Designing a minibinder against a HigA family antidote protein

The target is a bacterial addiction module antidote protein of the HigA family. Its binding site combines a long N-terminal stretch, mostly loop, with neighbouring helices that present both hydrophobic and charged side chains. Every structure and binding outcome here is computed, and none is measured.

Target sequence: MTINRNELSQLDFTDVADPAAPQQRPIHPGEILLEDFMKPLRLSASALAIALGVPAPRINDIVRERRAVTPGTALRLARYFGTSPEFWMGLQISYDLKIAAMAEAVALERISPIAA

Starting binder, 67 residues: PPKLSPESVDLAVNFLKSQMDRLGVDEFDEASLDAALDLFVERYPDFATPESVEGFRDKLRAAMARQ

In silico complex, binder last:
């Protein structure tokens, strides 16, 4: 009995997730790239940049959390590391939403939902 | 019992996939799944506890048993 990548992607986890669970700290995709991919594989920013065909400052800025992962970068990371591009874009979307939600919390509370 | 946030579920799913990549495998058996989830909790304690990940683990085990 096993579970593979496609099965993980196809499962609906809404029954085991709680939207009201406590809010976690924002995780920038650069932290994941550095800690879970580059460090375990002993990849420098320079080596990764060469492999992806991008300038080394772009990788450095992402891992320093100064630059967003764009769709073009996500496609390159996905190709090189064997992930989906949606993995990287999902991390970026979650980060951006959490930062924006924190910055705009008061304004958002004043908006009344249209549907019940 | 506590549950994962939707964000923590997304992180867990992609963490499992990244572990498959690191290990050069395309699938996990129950032992490998349990080891990967234990590592997830250890790596991301702000996002998961042994208790909060239990439902997620059980759902994956149930999916494995149906196949």
């Amino acid at each position: 009995m096993t579970i593979n990548r496609n099965e993980l992607s196809q499962l609906d986890f809404t029954d085991v997730a709680d939207p009201a669970a406590p809010q976690q700290r924002p995780i920038h995709p650069g932290e994941i790239l550095l800690e879970d991919f580059m460090k375990p594989l002993r990849l420098s920013a320079s080596a990764l940049a060469i492999a992806l065909g991008v300038p080394a400052p772009r990788i450095n800025d992402i891992v320093r959390e100064r630059r967003a992962v764009t769709p073009g970068t996500a496609l390159r990371l996905a190709r090189y590391f064997g992930t989906s591009p949606e993995f990287w874009m999902g991390l970026q979307i979650s980060y951006d939403l959490k930062i924006a939600a924190m910055a705009e919390a008061v304004a958002l509370e004043r908006i009344s939902p249209i549907a019940a | 019992p506590p549950k994962l946030s939707p964000e923590s579920v997304d992180l867990a799913v992609n963490f499992l996939k990244s572990q498959m990549d690191r290990l050069g495998v395309d699938e996990f058996d129950e032992a490998s799944l349990d080891a990967a989830l234990d590592l997830f909790v250890e790596r991301y304690p702000d996002f998961a506890t042994p208790e909060s990940v239990e439902g997620f683990r059980d759902k994956l085990r149930a999916a494995m048993a149906r196949q």

Each variant is built on the best design so far and compared with it. All substitutions are in the binder.

The first variant is Phe47Tyr + Gln67Gly. Phe47, in a loop, rests against target Gln24, Arg25 and Ile27, while the terminal Gln67 hydrogen-bonds to target Glu7. The predicted result is a gain in binding over the start, and both substitutions are kept. Tyr47 still meets target Ile27 and adds a hydrogen bond to target Lys98, whereas Gly67 makes no lasting contact. The added hydroxyl, on a ring that still packs, is the likelier source of the gain, though the two changes are not separated.

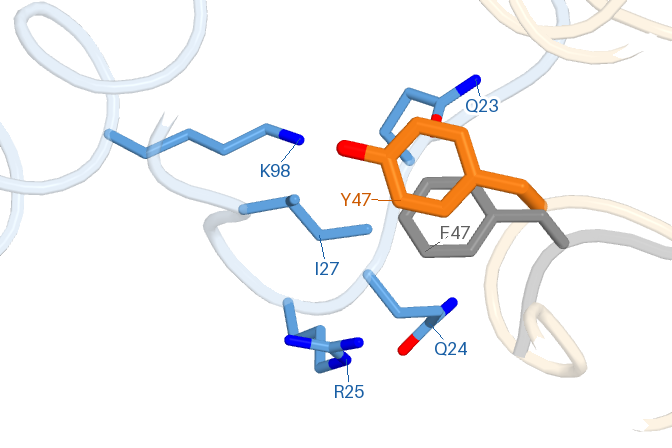
Phe47Tyr, with the old side chain in gray, the new one in orange, and target residues including Gln24, Arg25, Ile27 and Lys98 in blue. Here and below, any dashes link polar atoms that lie close in one sampled model; the text goes by what most predictions agree on, which may be fewer bonds.

Glu27Ala + Lys59Phe removes two charges. Loop residue Glu27 hydrogen-bonds to target Thr2, and Lys59, in helix 3, bonds to the backbone of target Asp12 and forms a salt bridge with target Asp15. The variant is predicted to be a roughly equivalent binder and is not kept. Ala27 touches target Asn4, and Phe59 lies against target Leu11, Asp12, Phe13 and Val16. New packing may offset the lost polar bonds, or those bonds may contribute little.

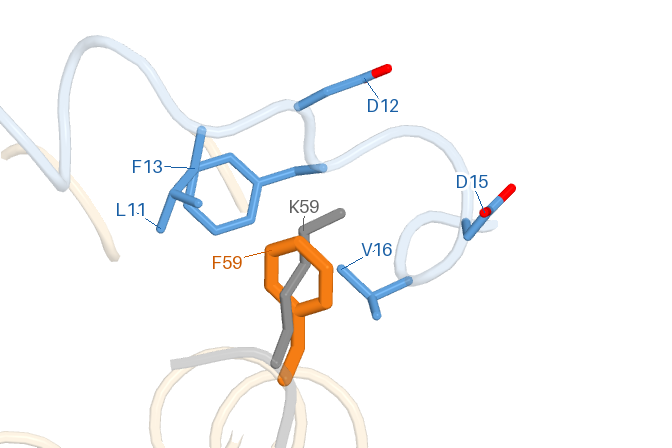
Lys59Phe beside target Leu11, Asp12, Phe13, Asp15 and Val16.

In Lys17Leu + Gly55Pro, the helix 1 lysine lies along target Arg5 and Leu8 and hydrogen-bonds to target Ser9, while the helix 3 glycine only grazes target Val16. The modelled interface is better than that of the best design so far, and both changes carry forward. Leu17 keeps the packing without the hydrogen bond, and Pro55 settles against target Val16. Nonpolar contact plausibly suits both spots, but either substitution could account for the gain.

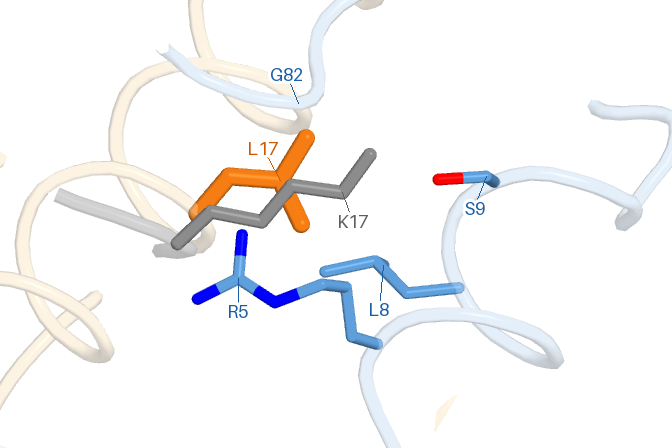
Lys17Leu with target Arg5, Leu8, Ser9 and Gly82.

Next comes Glu7Leu + Tyr47His. Binder Glu7, in helix 1, hydrogen-bonds to target Ser94 and pairs with target Lys98. Tyr47 also bonds to that lysine, and to the backbone of target Arg25. Predicted binding worsens sharply, and the variant is dropped. Leu7 touches target Leu91, and His47 packs against target Gln24 and Ile27 without the tyrosine's hydrogen bonds. Losing both links to target Lys98 is a likely cause.

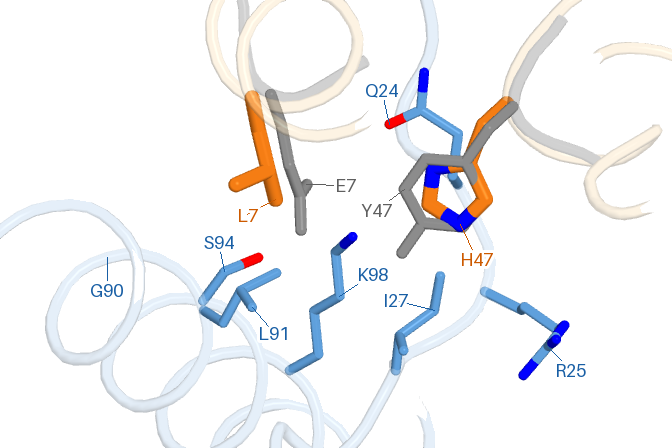
Glu7Leu + Tyr47His among target Gln24, Ile27, Leu91, Ser94 and Lys98.

Asp21Asn + Gly67Asn alters helix 1 and the C-terminus. Asp21 forms a salt bridge with target Arg5 and touches target Leu41, while Gly67 has no regular partner. Here the prediction is a large gain, and both substitutions are kept. Asn21 stays against target Leu41 and hydrogen-bonds to target Arg5 and the backbone of target Phe81. Asn67 bonds to target Glu7 and the backbone of target Thr2. An amide can donate hydrogen bonds as well as accept them, and it is easier to bury than a carboxylate, which may matter in the partly hydrophobic surroundings of position 21.

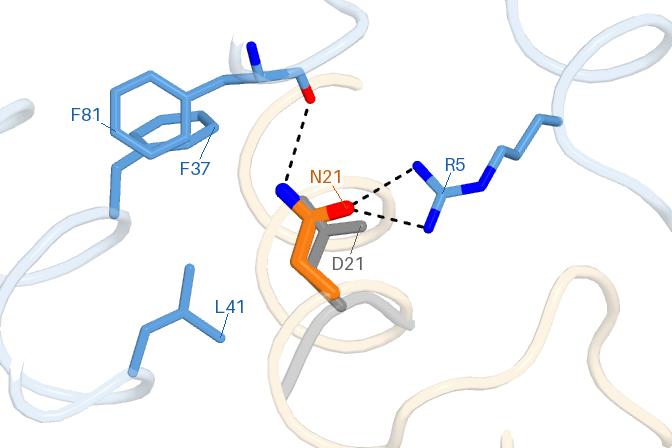
Asp21Asn with target Arg5, Phe37, Leu41 and Phe81.

Lys3Arg + Asp10Ser changes a loop lysine that bonds to the backbone of target Asp15 and touches target Val16, and a helix 1 aspartate that brushes target Phe87. Set against the best design so far, it is expected to bind about equally, and it is not adopted. Arg3 bonds to the backbone of target Ala17 instead, and Ser10 remains marginal. One backbone bond apparently stands in for another.

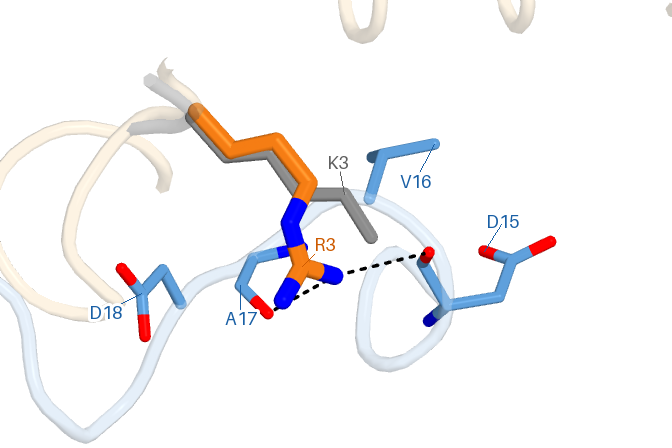
Lys3Arg alongside target Asp15, Val16, Ala17 and Asp18.

Leu17Lys + Asn21Asp restores two starting residues. Leu17 rests on target Arg5 and Leu8, and Asn21 bonds to target Arg5 and Phe81. The computed interface is far worse, so leucine and asparagine stay. Lys17 regains its bond to target Ser9 and Asp21 its salt bridge, but the bond to the target Phe81 backbone disappears. Since Pro55 and Asn67 are still present, at least one of positions 17 and 21 matters in its own right. Stripping water from a charge here may cost more than its contacts repay.

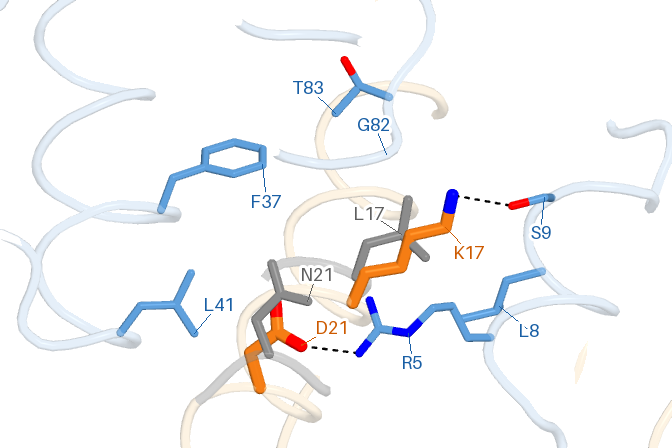
Leu17Lys + Asn21Asp near target Arg5, Leu8, Ser9, Phe37 and Leu41.

Asn14Asp + Tyr47Asn replaces a helix 1 residue lying against target Phe87, along with the tyrosine that spans target Gln24, Arg25, Ile27 and Lys98. Modelled binding falls steeply, and neither change is kept. The binder cannot be placed reliably on the target, so there are no new contacts to interpret. A charge beside a hydrophobic ring and the loss of the tyrosine's reach are both possible causes.

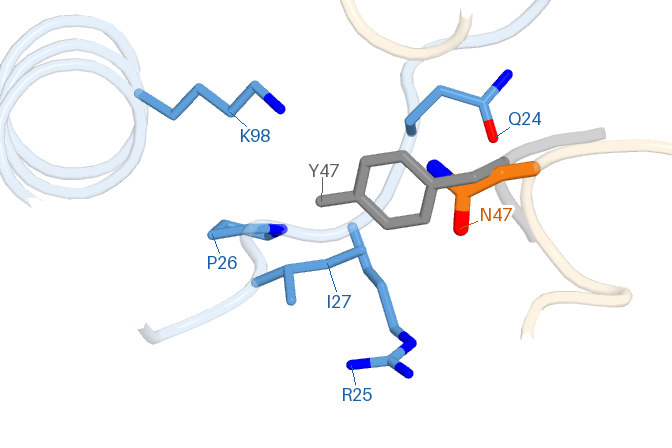
Tyr47Asn with target Gln24, Arg25, Pro26, Ile27 and Lys98.

In Pro6Met + Asn21Phe, the proline early in helix 1 nestles against target Ala17, Asp18 and Pro19, and the asparagine links target Arg5 and Phe81. The result is a large predicted loss, and the variant is set aside. Of the proline's partners, Met6 retains only Ala17. Phe21 packs against target Leu41 and Phe81 without hydrogen bonds. The proline's close fit may be missed, the ring may be too bulky, or both.

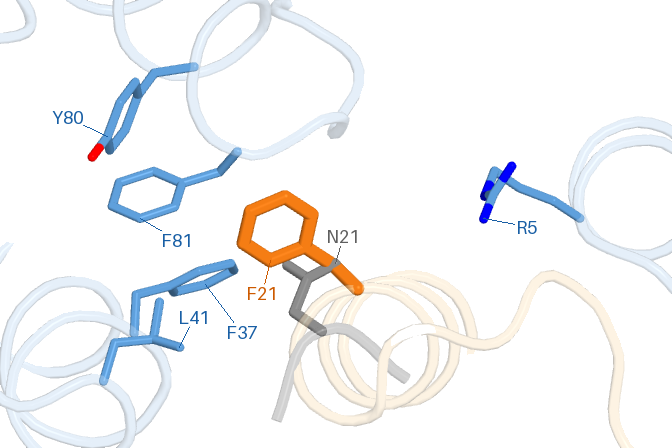
Asn21Phe among target Arg5, Phe37, Leu41, Tyr80 and Phe81.

Asn21Leu + Pro55Asp replaces the same asparagine and the proline resting on target Val16. This variant is predicted to bind about as well as the best design so far, which stays unchanged. Leu21 packs against target Phe37, Leu41 and Phe81, and Asp55 still touches target Val16. The hydrogen bonds of Asn21 therefore look replaceable by packing, which suggests that neutrality and moderate size are what count there.

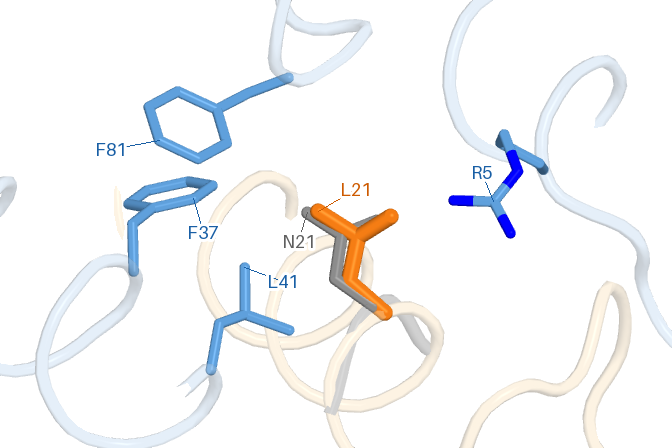
Asn21Leu with target Arg5, Phe37, Leu41 and Phe81.

Asn21Asp + Tyr47His changes two residues that hydrogen-bond to the target backbone, at Phe81 and Arg25 respectively. The predicted interface is much poorer, and the pair is discarded. Asp21 holds only a salt bridge to target Arg5, and His47 only a contact with target Ile27. Both sites lose hydrogen bonds and packing, so each may share in the decline.

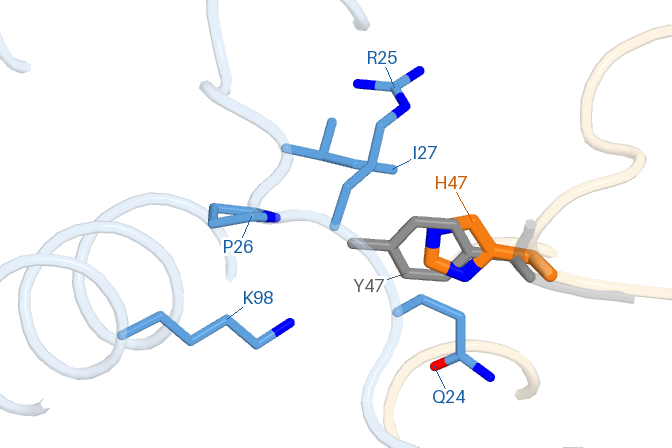
Tyr47His beside target Gln24, Arg25, Pro26, Ile27 and Lys98.

Ser8Gly + Met64Ile involves a helix 1 serine bonded to target Gln24 and a helix 3 methionine covering target Met1, Thr2 and Ile3. Predicted binding holds roughly level, and the variant is not taken forward. Gly8 has no consistent contact, while Ile64 covers the same residues as the methionine. The serine's bond seems dispensable, and a different hydrophobic shape appears acceptable at position 64.

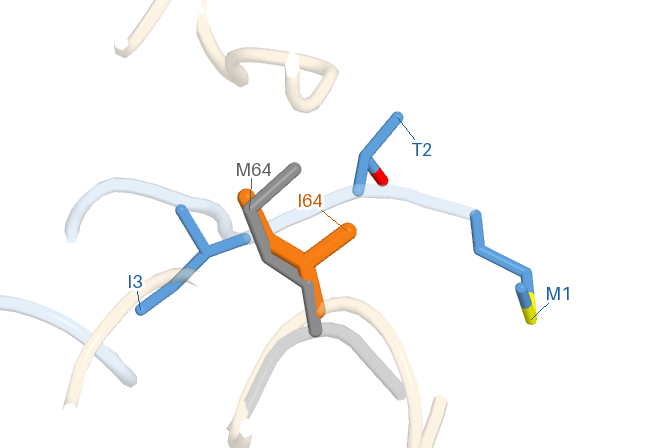
Met64Ile beside target Met1, Thr2 and Ile3.

Glu7His + Phe28Gln changes the binder glutamate that engages target Ser94 and Lys98, and a loop residue whose backbone pairs with that of target Ile3. The calculation gives a large loss in binding, and neither is retained. His7 touches target Gln23 instead, and Tyr47 also loses its bond to target Lys98. Gln28 preserves the backbone pairing. Disruption around that lysine is a plausible cause, although removing the phenylalanine could also unsettle the binder's own fold.

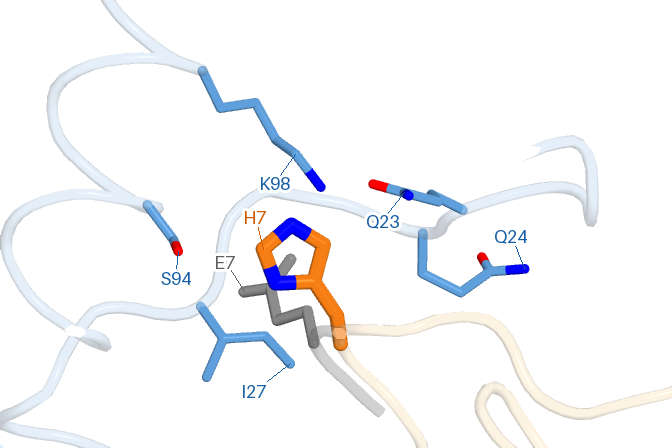
Glu7His with target Gln23, Gln24, Ile27, Ser94 and Lys98.

Glu7Asp + Asp26Pro shortens that glutamate and replaces a loop aspartate that holds target Arg5 through both a salt bridge and a backbone hydrogen bond. The variant is predicted to be a weaker binder and is dropped. Asp7 maintains the bonds to target Ser94 and Lys98, but Pro26 only skims target Asn4 and Arg5. Proline has neither a charge nor a backbone NH, making it the likelier cause, though a cost from the shorter acid is not excluded.

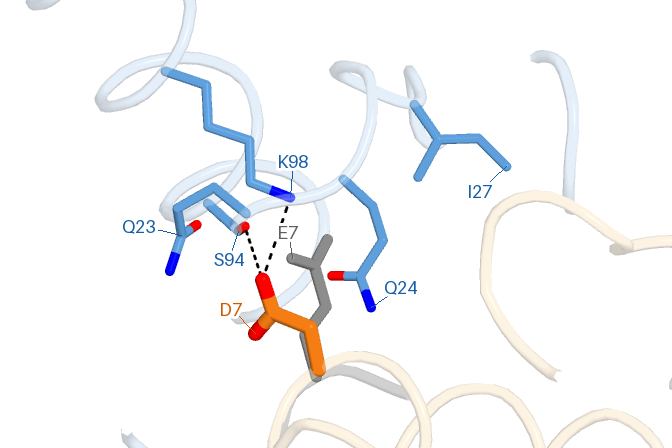
Glu7Asp with target Gln23, Gln24, Ile27, Ser94 and Lys98.

In Leu4Ser + Leu11Arg, the loop residue Leu4 pairs its backbone with that of target Asp18, and binder Leu11, in helix 1, sits against target Ile32 and Phe87. The modelled interface is far worse, and both leucines stay. Ser4 keeps the backbone bond. Arg11 contacts target Ile27 instead, and binder Glu7 loses its hold on target Ser94 and Lys98. A long, charged side chain probably fits this hydrophobic patch poorly and disturbs the polar contacts next to it.

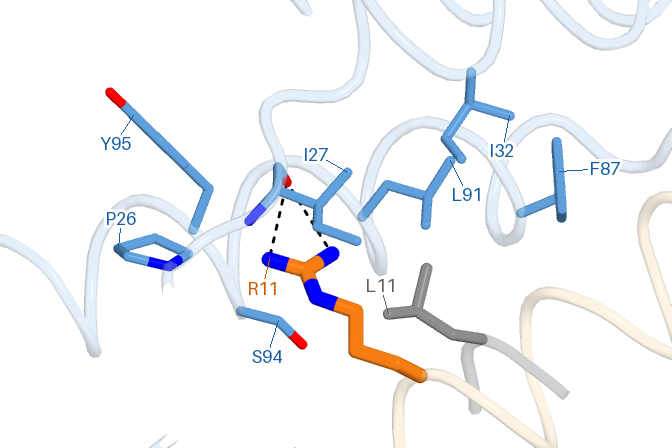
Leu11Arg among target Ile27, Ile32, Phe87, Leu91 and Ser94.

Phe28Met + Tyr47His alters the loop residue paired with target Ile3 and the tyrosine bonded to target Gln24, Arg25 and Lys98. Predicted binding worsens, and the variant is not kept. Met28 retains the backbone pairing, while His47 touches target Gln24 and Ile27 without hydrogen bonds. Every variant that replaces Tyr47 fares worse, which suggests that its ring and hydroxyl are valuable, although each also carries a second substitution.

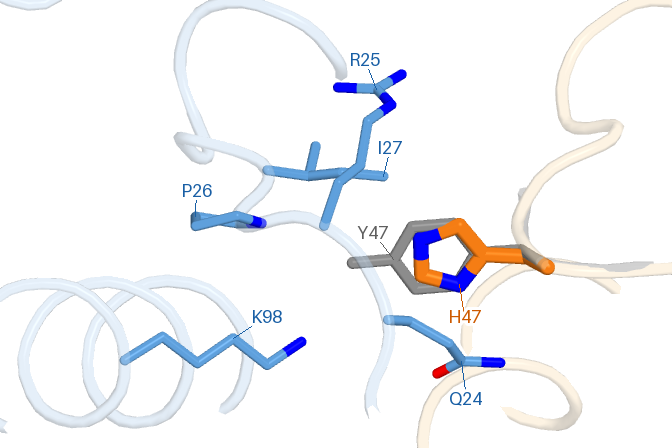
Tyr47His with target Gln24, Arg25, Pro26, Ile27 and Lys98.

The best design overall is the one reached with Asp21Asn + Gly67Asn. Relative to the start it carries Lys17Leu + Asp21Asn + Phe47Tyr + Gly55Pro + Gln67Asn. It is predicted to bind far better, and its interface is modelled with confidence.

Final sequence: PPKLSPESVDLAVNFLLSQMNRLGVDEFDEASLDAALDLFVERYPDYATPESVEPFRDKLRAAMARN

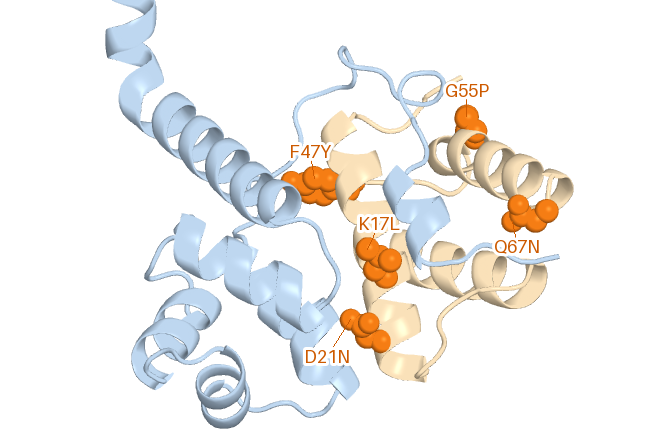
The whole final complex, with the target in pale blue, the binder in pale orange and the side chains that differ from the start as orange spheres.

Against this target, the predictions favor a binder that engages target Lys98 through both a glutamate at position 7 and a tyrosine at 47, with the ring resting on target Ile27. Along helix 1 they favor leucine at 11 for target Ile32 and Phe87, leucine at 17 for target Arg5 and Leu8, and a neutral, medium-sized residue at 21, either asparagine or leucine. The target's N-terminal stretch is held by backbone bonds from binder positions 4, 26 and 28, by packing from binder Pro6 and a hydrophobic residue at 64, and by hydrogen bonds from binder Asn67. Binder positions 3, 8, 10, 27, 55 and 59 appear more tolerant.

Because the substitutions come in pairs, the cautions are inferences. The predictions argue against charge at binder positions 11 and 21, and possibly 14 and 17, even where a salt bridge is on offer. They also disfavor a bulky ring at 21, proline at 26, a smaller polar residue at 47 and loss of the acid at 7.